# Side-chain recognition of a phosphopantetheine binding protein by a minibinder

The target was a phosphopantetheine binding protein from Chitinophagaceae.

Target sequence: MEVKDKIRAFIVKNMSVWDDDIVLADTDNIFEKGFVNSLFAMQLLNFAEQEFNITIDNSEIDIANFSSVSNMEQLVTRKLLLLHAR

Starting minibinder: ERERRASEAERRFAVRRFLALRIYFQAVLSAVGDEDRRRAAEIFEAAERAFREVLEQDPERLTRSQLRRLLRAMETAEERLSPILEAARRRQ

Predicted structure:
Amino acid sequence: MEVKDKIRAFIVKNMSVWDDDIVLADTDNIFEKGFVNSLFAMQLLNFAEQEFNITIDNSEIDIANFSSVSNMEQLVTRKLLLLHAR
Amino acid sequence: ERERRASEAERRFAVRRFLALRIYFQAVLSAVGDEDRRRAAEIFEAAERAFREVLEQDPERLTRSQLRRLLRAMETAEERLSPILEAARRRQ
């Protein structure tokens, strides 16, 4: 499964308790849509580190990285590229 | 002895918990108008001040009791921010 697909699945699982008809676009801001809170942000952070075996720095824990599937994919991809480049 | 110091893992959790609250606050700011932005900022500032006063003085001297109070202050801040975001979403 691709990085983006794994991230989307994790978020959609959280959203499915709301409405089965909701479609999550890769660029949707999941916090502004009201589907998630700060506890979910903690779960999402832990999921990303464990699933992709990366370490997310405190400076990277911000809305620019965590607001959408696409932004998170970009963060994870950057971290994986840096890990392998070393 | 009577008051235990927070572990490194507990301190790390508290920092990340604050950063997660900040993400939520940033989402509130992006969703609301000027009046609610000022109110949301006041709520978040109180939590941020509590975080800085506890963790910036001497993180090695942080007690578990202080940590628990800090985490509850963050929960309280989110409980106050959540209705502001929900009201803004309903207007859309």
């Amino acid at each position: 499964m691709e990085v983006k697909d794994k991230i989307r699945a994790f978020i959609v699982k959280n959203m499915s308790v709301w409405d089965d008809d909701i479609v999550l676009a890769d660029t949707d801001n999941i916090f502004e849509k009201g589907f998630v809170n700060s506890l979910f942000a903690m779960q999402l952070l832990n999921f990303a580190e464990q699933e992709f075996n990366i370490t997310i720095d405190n400076s990277e824990i911000d809305i620019a990285n965590f607001s959408s599937v696409s932004n998170m994919e970009q963060l994870v991809t950057r971290k994986l590229l840096l890990l392998h480049a070393r | 002895e009577r008051e235990r110091r927070a572990s490194e893992a507990e301190r790390r959790f508290a920092v990340r918990r604050f950063l997660a609250l900040r993400i939520y606050f940033q989402a509130v700011l992006s969703a609301v108008g000027d009046e609610d932005r000022r109110r949301a900022a006041e709520i978040f500032e109180a939590a941020e001040r509590a975080f800085r006063e506890v963790l910036e003085q001497d993180p090695e001297r942080l007690t578990r009791s202080q940590l628990r109070r800090l985490l509850r202050a963050m929960e309280t801040a989110e409980e106050r921010l959540s209705p502001i975001l929900e009201a803004a979403r309903r207007r859309q």

All structures and binding effects described here, however plausible, were computed rather than measured.

## 1. V15→Q/E78→Y

Binder V15, in helix 1, grazed target N58. Binder E78, in helix 3, lay against target S38 and hydrogen-bonded to it, backbone included. The double mutation was predicted to weaken the complex greatly, so the starting sequence remained the best design so far. Q15 still grazed N58, while Y78 touched S38 without hydrogen bonding. The ring may have fitted poorly, but neither mutation was isolated.

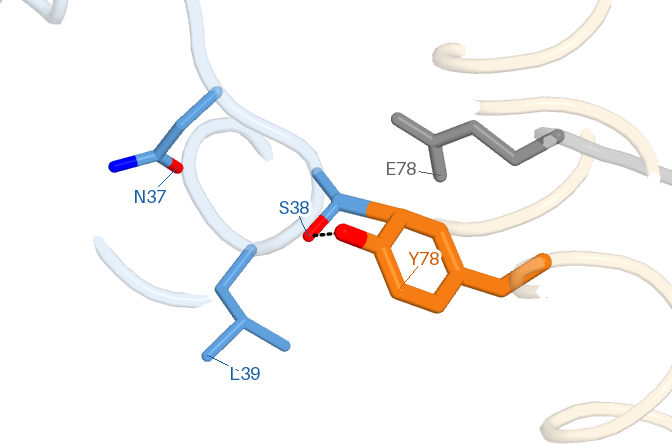
E78→Y near target N37, S38 and L39, with the old side chain gray, the new one orange and target residues blue. Dashes in these pictures mark polar contacts in a single prediction; the description keeps to bonds found in a majority of the models.

## 2. A27→V

Binder A27, in helix 1, rested against target F31. Valine made essentially no difference to predicted complex formation and was not kept. It met the same aromatic ring, so its added bulk apparently found no useful new surface.

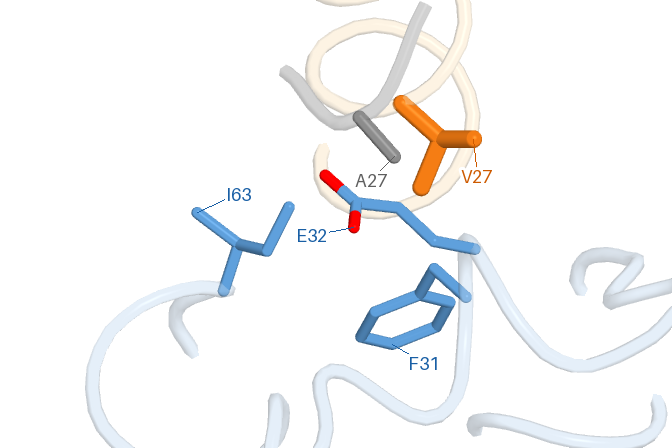
A27→V beside target F31, E32 and I63.

## 3. A27→I

The same alanine facing target F31 became isoleucine. The computed change in binding was negligible, and alanine stayed. I27 reached target V36 as well, but binder I23 lost target F66 and several hydrogen bonds were rearranged. Gains and losses may have cancelled.

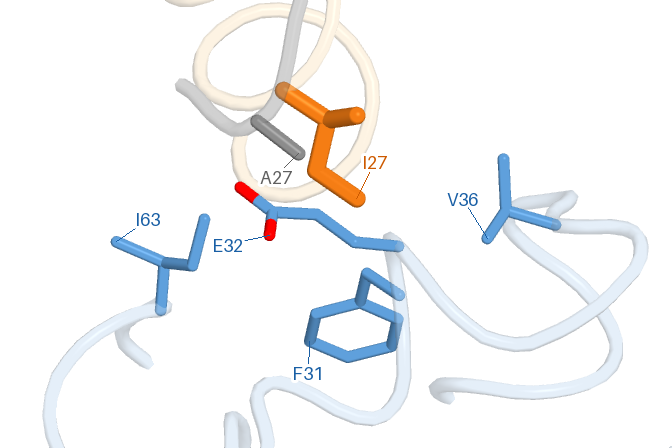
A27→I among target F31, E32, V36 and I63.

## 4. E78→F

Binder E78, the hydrogen-bonding partner of target S38, was mutated alone. Phenylalanine was expected to weaken the complex and was discarded. It lay against target N37 and S38 without hydrogen bonding, and binder R17 also lost its bond to S38. A large nonpolar ring probably suited this polar helix end poorly.

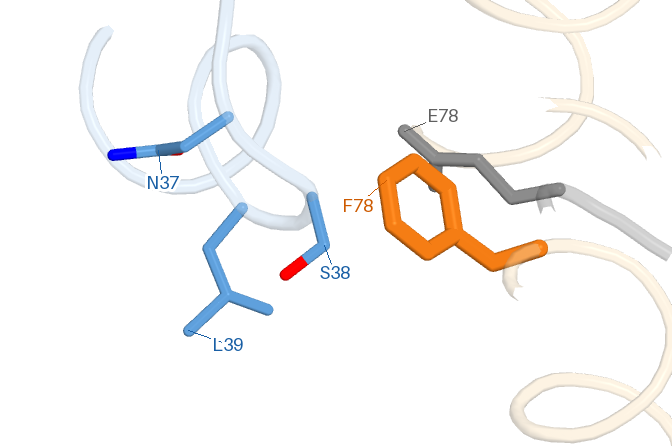
E78→F near target N37, S38 and L39.

## 5. V15→I

Binder V15 had only a glancing contact with target N58. For complex formation, isoleucine brought no appreciable predicted difference, and it was not adopted. It remained just as peripheral, which suggested that the extra carbon had little to bury against.

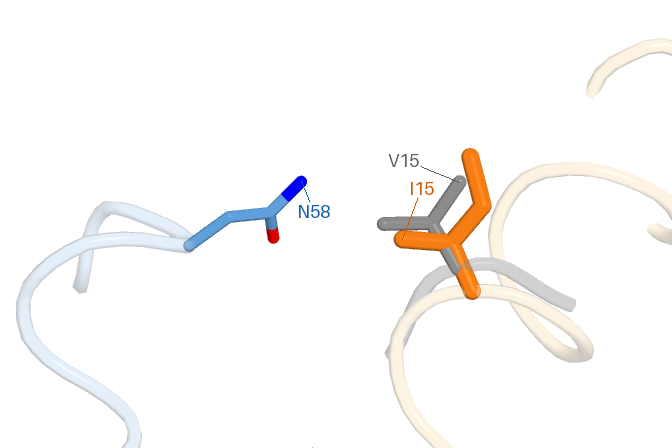
V15→I beside target N58.

## 6. V15→N/R89→H

Binder V15 skirted target N58, while binder R89, in helix 3, touched target K33 and G34 and hydrogen-bonded to the K33 backbone. Modelled binding hardly changed, and neither mutation was retained. N15 stayed marginal. H89 still touched K33 but bonded to the backbone of target E32, perhaps an equivalent exchange.

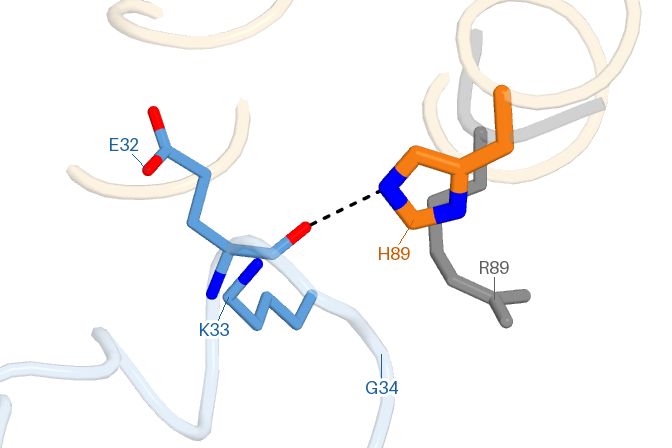
R89→H near target E32, K33 and G34.

## 7. R22→E/R89→K

Binder R22, in helix 1, brushed target I61, and binder R89 bonded to the backbone of target K33. The pair was expected to leave the complex about as stable as before and was set aside. E22 had no persistent partner, and K89 touched K33 without the hydrogen bond. Neither arginine appeared essential.

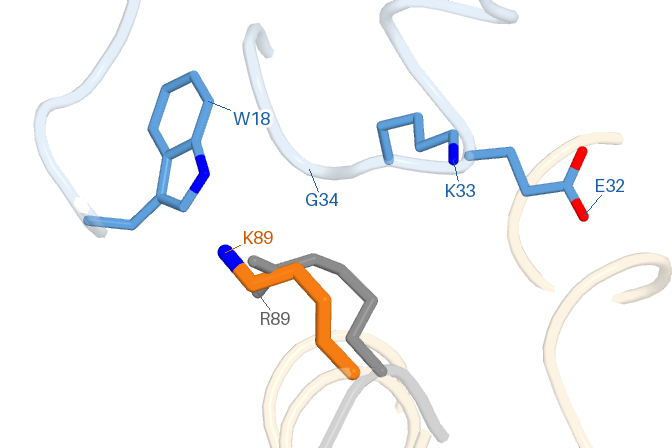
R89→K with target W18, E32, K33 and G34.

## 8. Y24→F

Binder Y24, in helix 1, covered target N37 and S38. The predicted consequence of removing its hydroxyl was close to nil, and tyrosine stayed. F24 covered the same residues, suggesting that the ring supplied the useful contact.

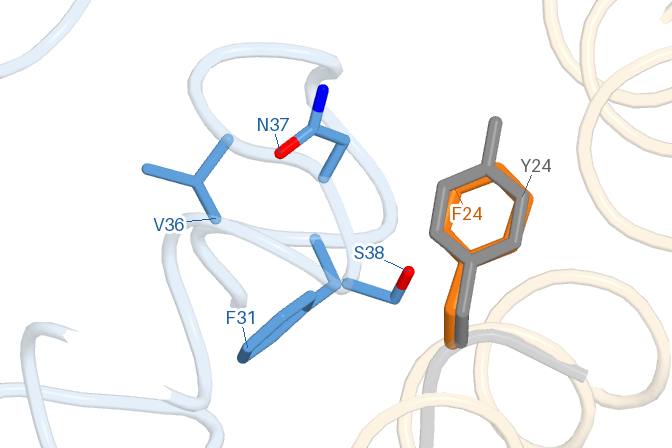
Y24→F beside target F31, V36, N37 and S38.

## 9. Y24→W

The binder's tyrosine over target N37 and S38 was enlarged to tryptophan. Computed binding was much the same, and the mutation was dropped. W24 kept both contacts, although binder E78 lost its bond to the S38 backbone. The site seemed to accommodate a larger ring without rewarding it.

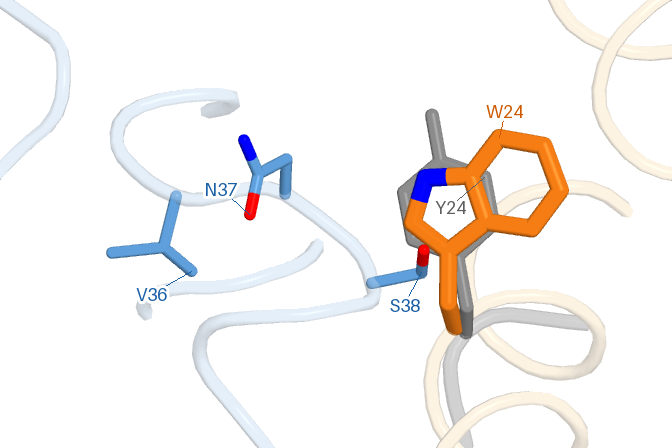
Y24→W near target V36, N37 and S38.

## 10. R16→Y/E78→V

Binder R16, in helix 1, lay along target M42, L45 and I61, formed a salt bridge with E49, and hydrogen-bonded to N58 and the I56 backbone. Binder E78 bonded to target S38. The mutations were predicted to weaken the complex severely and were rejected. No reliable bound arrangement emerged. Tyrosine cannot reproduce arginine's long, flexible chain and charged tip, a plausible cause, though V78 may have contributed.

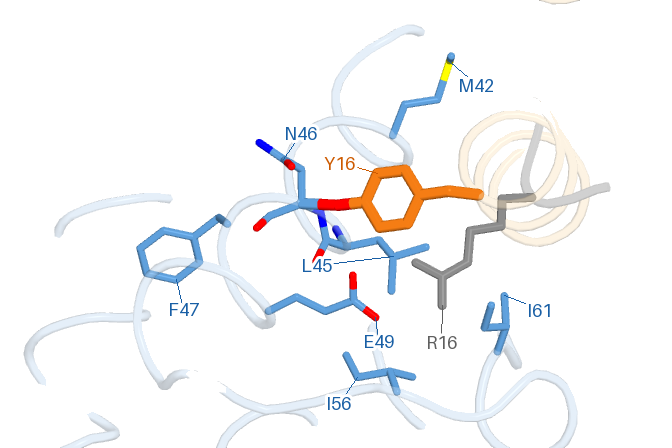
R16→Y with target M42, L45, E49, I56 and I61.

## 11. R17→Y/L19→A

In helix 1, binder R17 hydrogen-bonded to target S38, and binder L19 leaned against target N58 and I61. The predicted result was a large loss in complex formation, so both original residues stayed. Y17 touched S38 without bonding, A19 retained only I61, and binder R16 lost its bond to N58. Either the new ring or the shortened side chain could have been responsible.

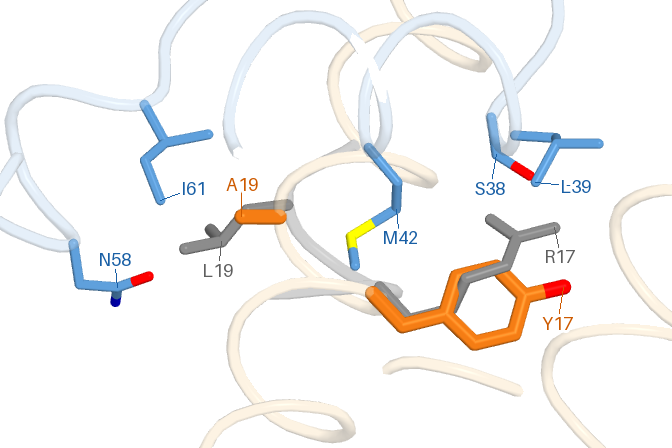
R17→Y/L19→A with target S38, L39, M42, N58 and I61.

## 12. F13→L

Binder F13, in helix 1, sat against target M42. Computed binding decreased with leucine, which was not kept. L13 scarcely reached the methionine, and binder R17 replaced R16 against it. Aromatic rings pair well with methionine sulfur, but lost contact alone may not explain the result, since leucine's branched shape could also have mattered.

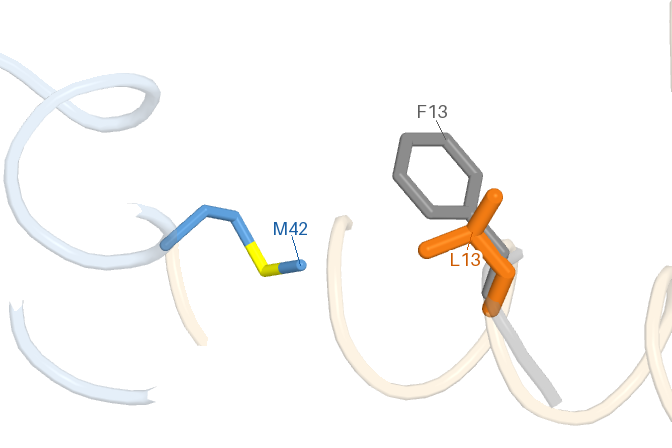
F13→L beside target M42.

## 13. L21→Y

Binder L21, in helix 1, just reached target S38. Tyrosine was expected to weaken the complex and was rejected. Its own contact was equally faint, while binder R17 again took over from R16 at target M42. The ring may have disturbed its neighbours, but the contacts gave no clear explanation.

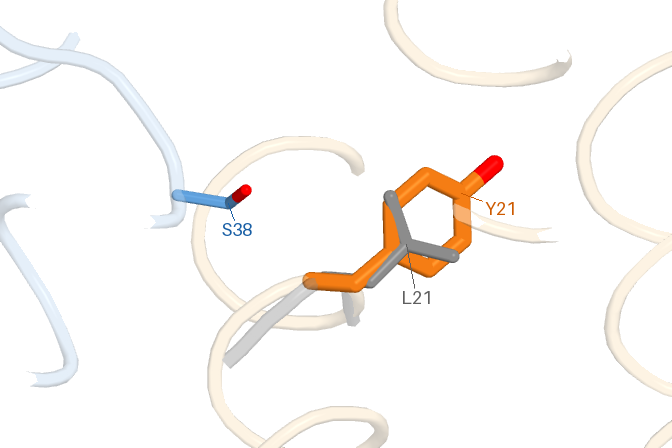
L21→Y beside target S38.

## 14. R17→S/Y24→N

Binder R17 bonded to target S38, and binder Y24 covered target N37 and S38. Complex formation suffered a large predicted loss, and the pair was discarded. S17 merely brushed target M42. N24 bonded to the S38 backbone but left N37, while binder E78 lost its own backbone bond. Shrinking both residues probably removed too much contact surface.

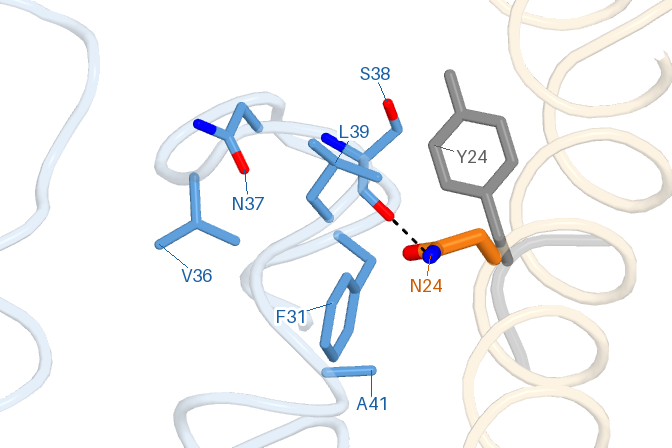
Y24→N near target F31, V36, N37, S38, L39 and A41.

## 15. I23→S/A27→V

Binder I23, in helix 1, nestled among target F31, I61, D62, I63 and F66, and binder A27 met F31. Computed binding fell sharply, and neither mutation was kept. The binder could not be placed on the target with confidence. Because A27→V alone had been neutral, the likely cause was a small polar serine leaving a largely hydrophobic pocket unfilled.

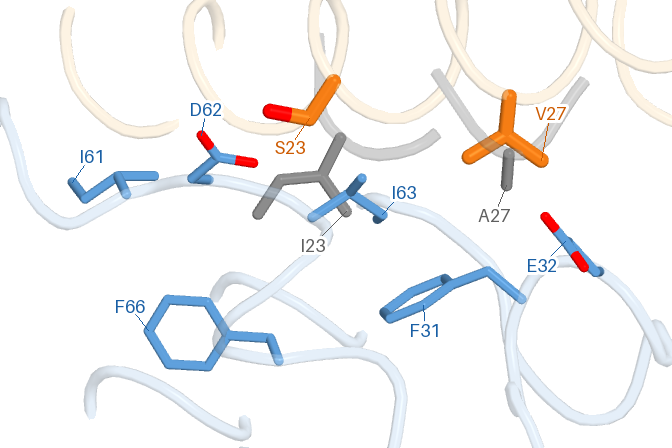
I23→S/A27→V with target F31, E32, I61, D62, I63 and F66.

## 16. R12→I/E78→M

Binder R12, in helix 1, lay at the fringe of target E49, and binder E78 bonded to target S38. The pair was expected to weaken the complex markedly and was dropped. I12 made no lasting contact, M78 hardly reached S38, and binder R16 and R17 lost their bonds to target N58 and S38, respectively. Lost charge attraction near E49 or an ill-fitting methionine could each have contributed.

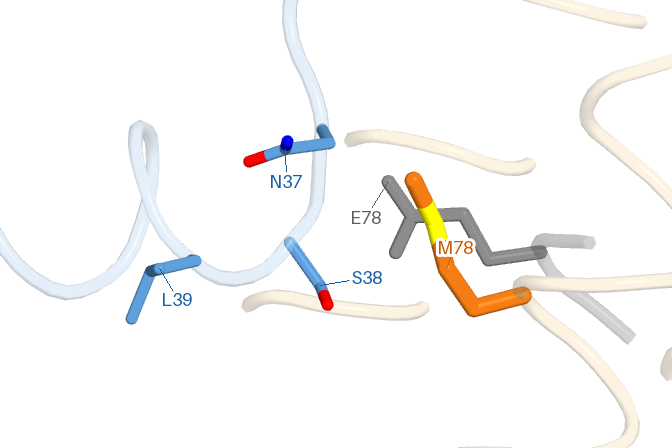
E78→M near target N37, S38 and L39.

## 17. F13→M/E78→G

Binder F13 rested on target M42, and binder E78 bonded to target S38. The predicted effect on complex formation was negligible, so the starting sequence still stood. M13 had no stable partner and G78 only grazed S38, but binder R17 reached M42, and binder A20 and I23 reached target A41. The original contacts thus seemed dispensable in this combination. Earlier losses involving position 78 may have owed more to awkward bulk than to missing hydrogen bonds.

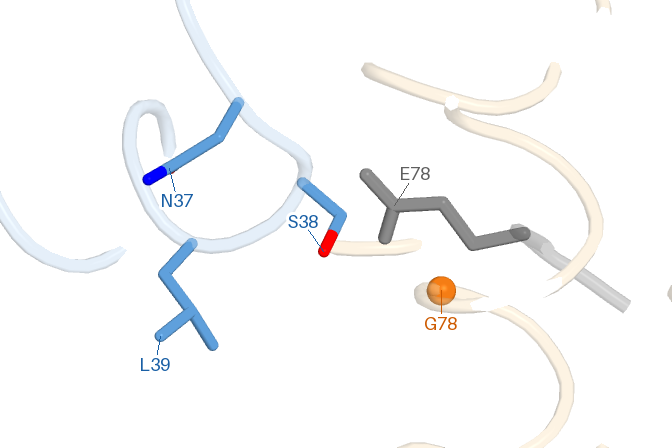
E78→G near target N37, S38 and L39.

## 18. Q26→D

Binder Q26, in helix 1, touched target I63 and hydrogen-bonded to its backbone. Computed binding increased with aspartate, and this became the best design so far. D26 kept the contact but not the bond, while binder R17 gained target L39, as it had in some neutral designs. The shorter side chain may have fitted more easily, but the contacts did not explain the gain.

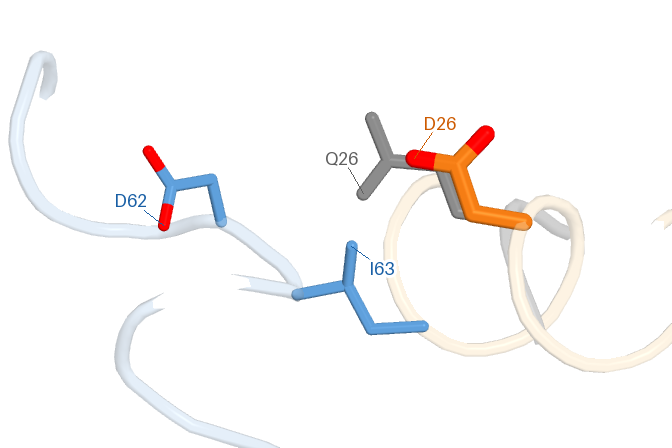
Q26→D beside target D62 and I63.

## 19. A27→G/E86→H

In the design carrying D26, binder A27 touched target F31 and E32, while binder E86, in helix 3, had no consistent partner. The pair was expected to strengthen the complex further and was kept. G27 lightly touched target F31, E32 and I63, and H86 grazed target G34. Binder S30 now rested against E32 instead of bonding to it, and binder R89 lay close to the like charge of target K33. Glycine may have allowed a closer fit, or removing a glutamate may have suited the acidic surface around E32, but neither mutation was tested alone.

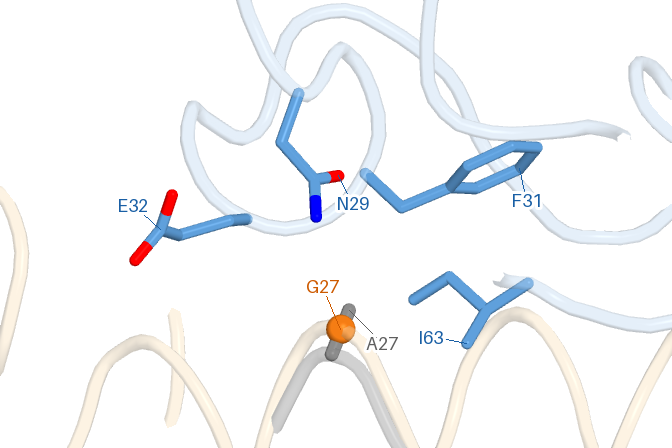
A27→G with target N29, F31, E32 and I63.

## The resulting design and what the target favored

The best design overall carried Q26→D/A27→G/E86→H. It was predicted to bind better than the start, with a confidently modelled interface.

Final minibinder: ERERRASEAERRFAVRRFLALRIYFDGVLSAVGDEDRRRAAEIFEAAERAFREVLEQDPERLTRSQLRRLLRAMETAEERLSPILHAARRRQ

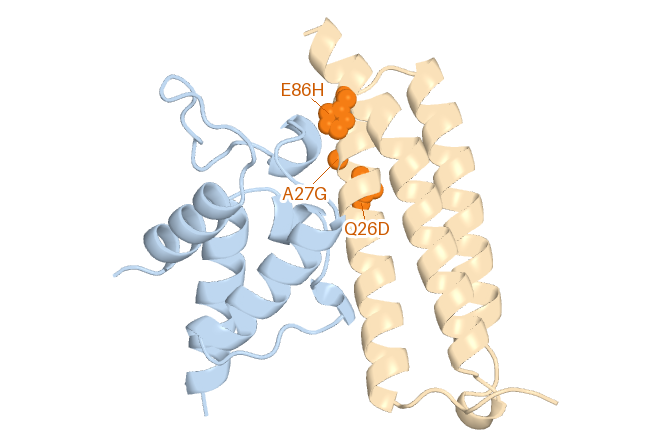
The whole final complex, with the target pale blue, the binder pale orange and the side chains that differ from the start as orange spheres.

The predictions favored an interface carried mainly by binder helix 1. Its apparent anchors were a hydrophobic I23 among target F31, I61, I63 and F66, and a long, positively charged R16 crossing target M42 and L45 to reach E49. They also favored an aromatic ring at binder position 24, over target N37 and S38, and retention of binder R17 and L19. The case for most of these came from paired mutations. Phenylalanine was preferred to leucine at binder position 13, facing target M42.

Near target I63 and E32, the predictions favored small side chains: aspartate at binder position 26, and glycine at 27 when accompanied by H86. Binder positions 15, 22 and 89 tolerated some variation. They argued against stripping the anchors and against placing bulky rings at binder positions 21 or 78, beside target S38, where glutamate at 78 remained the safest choice.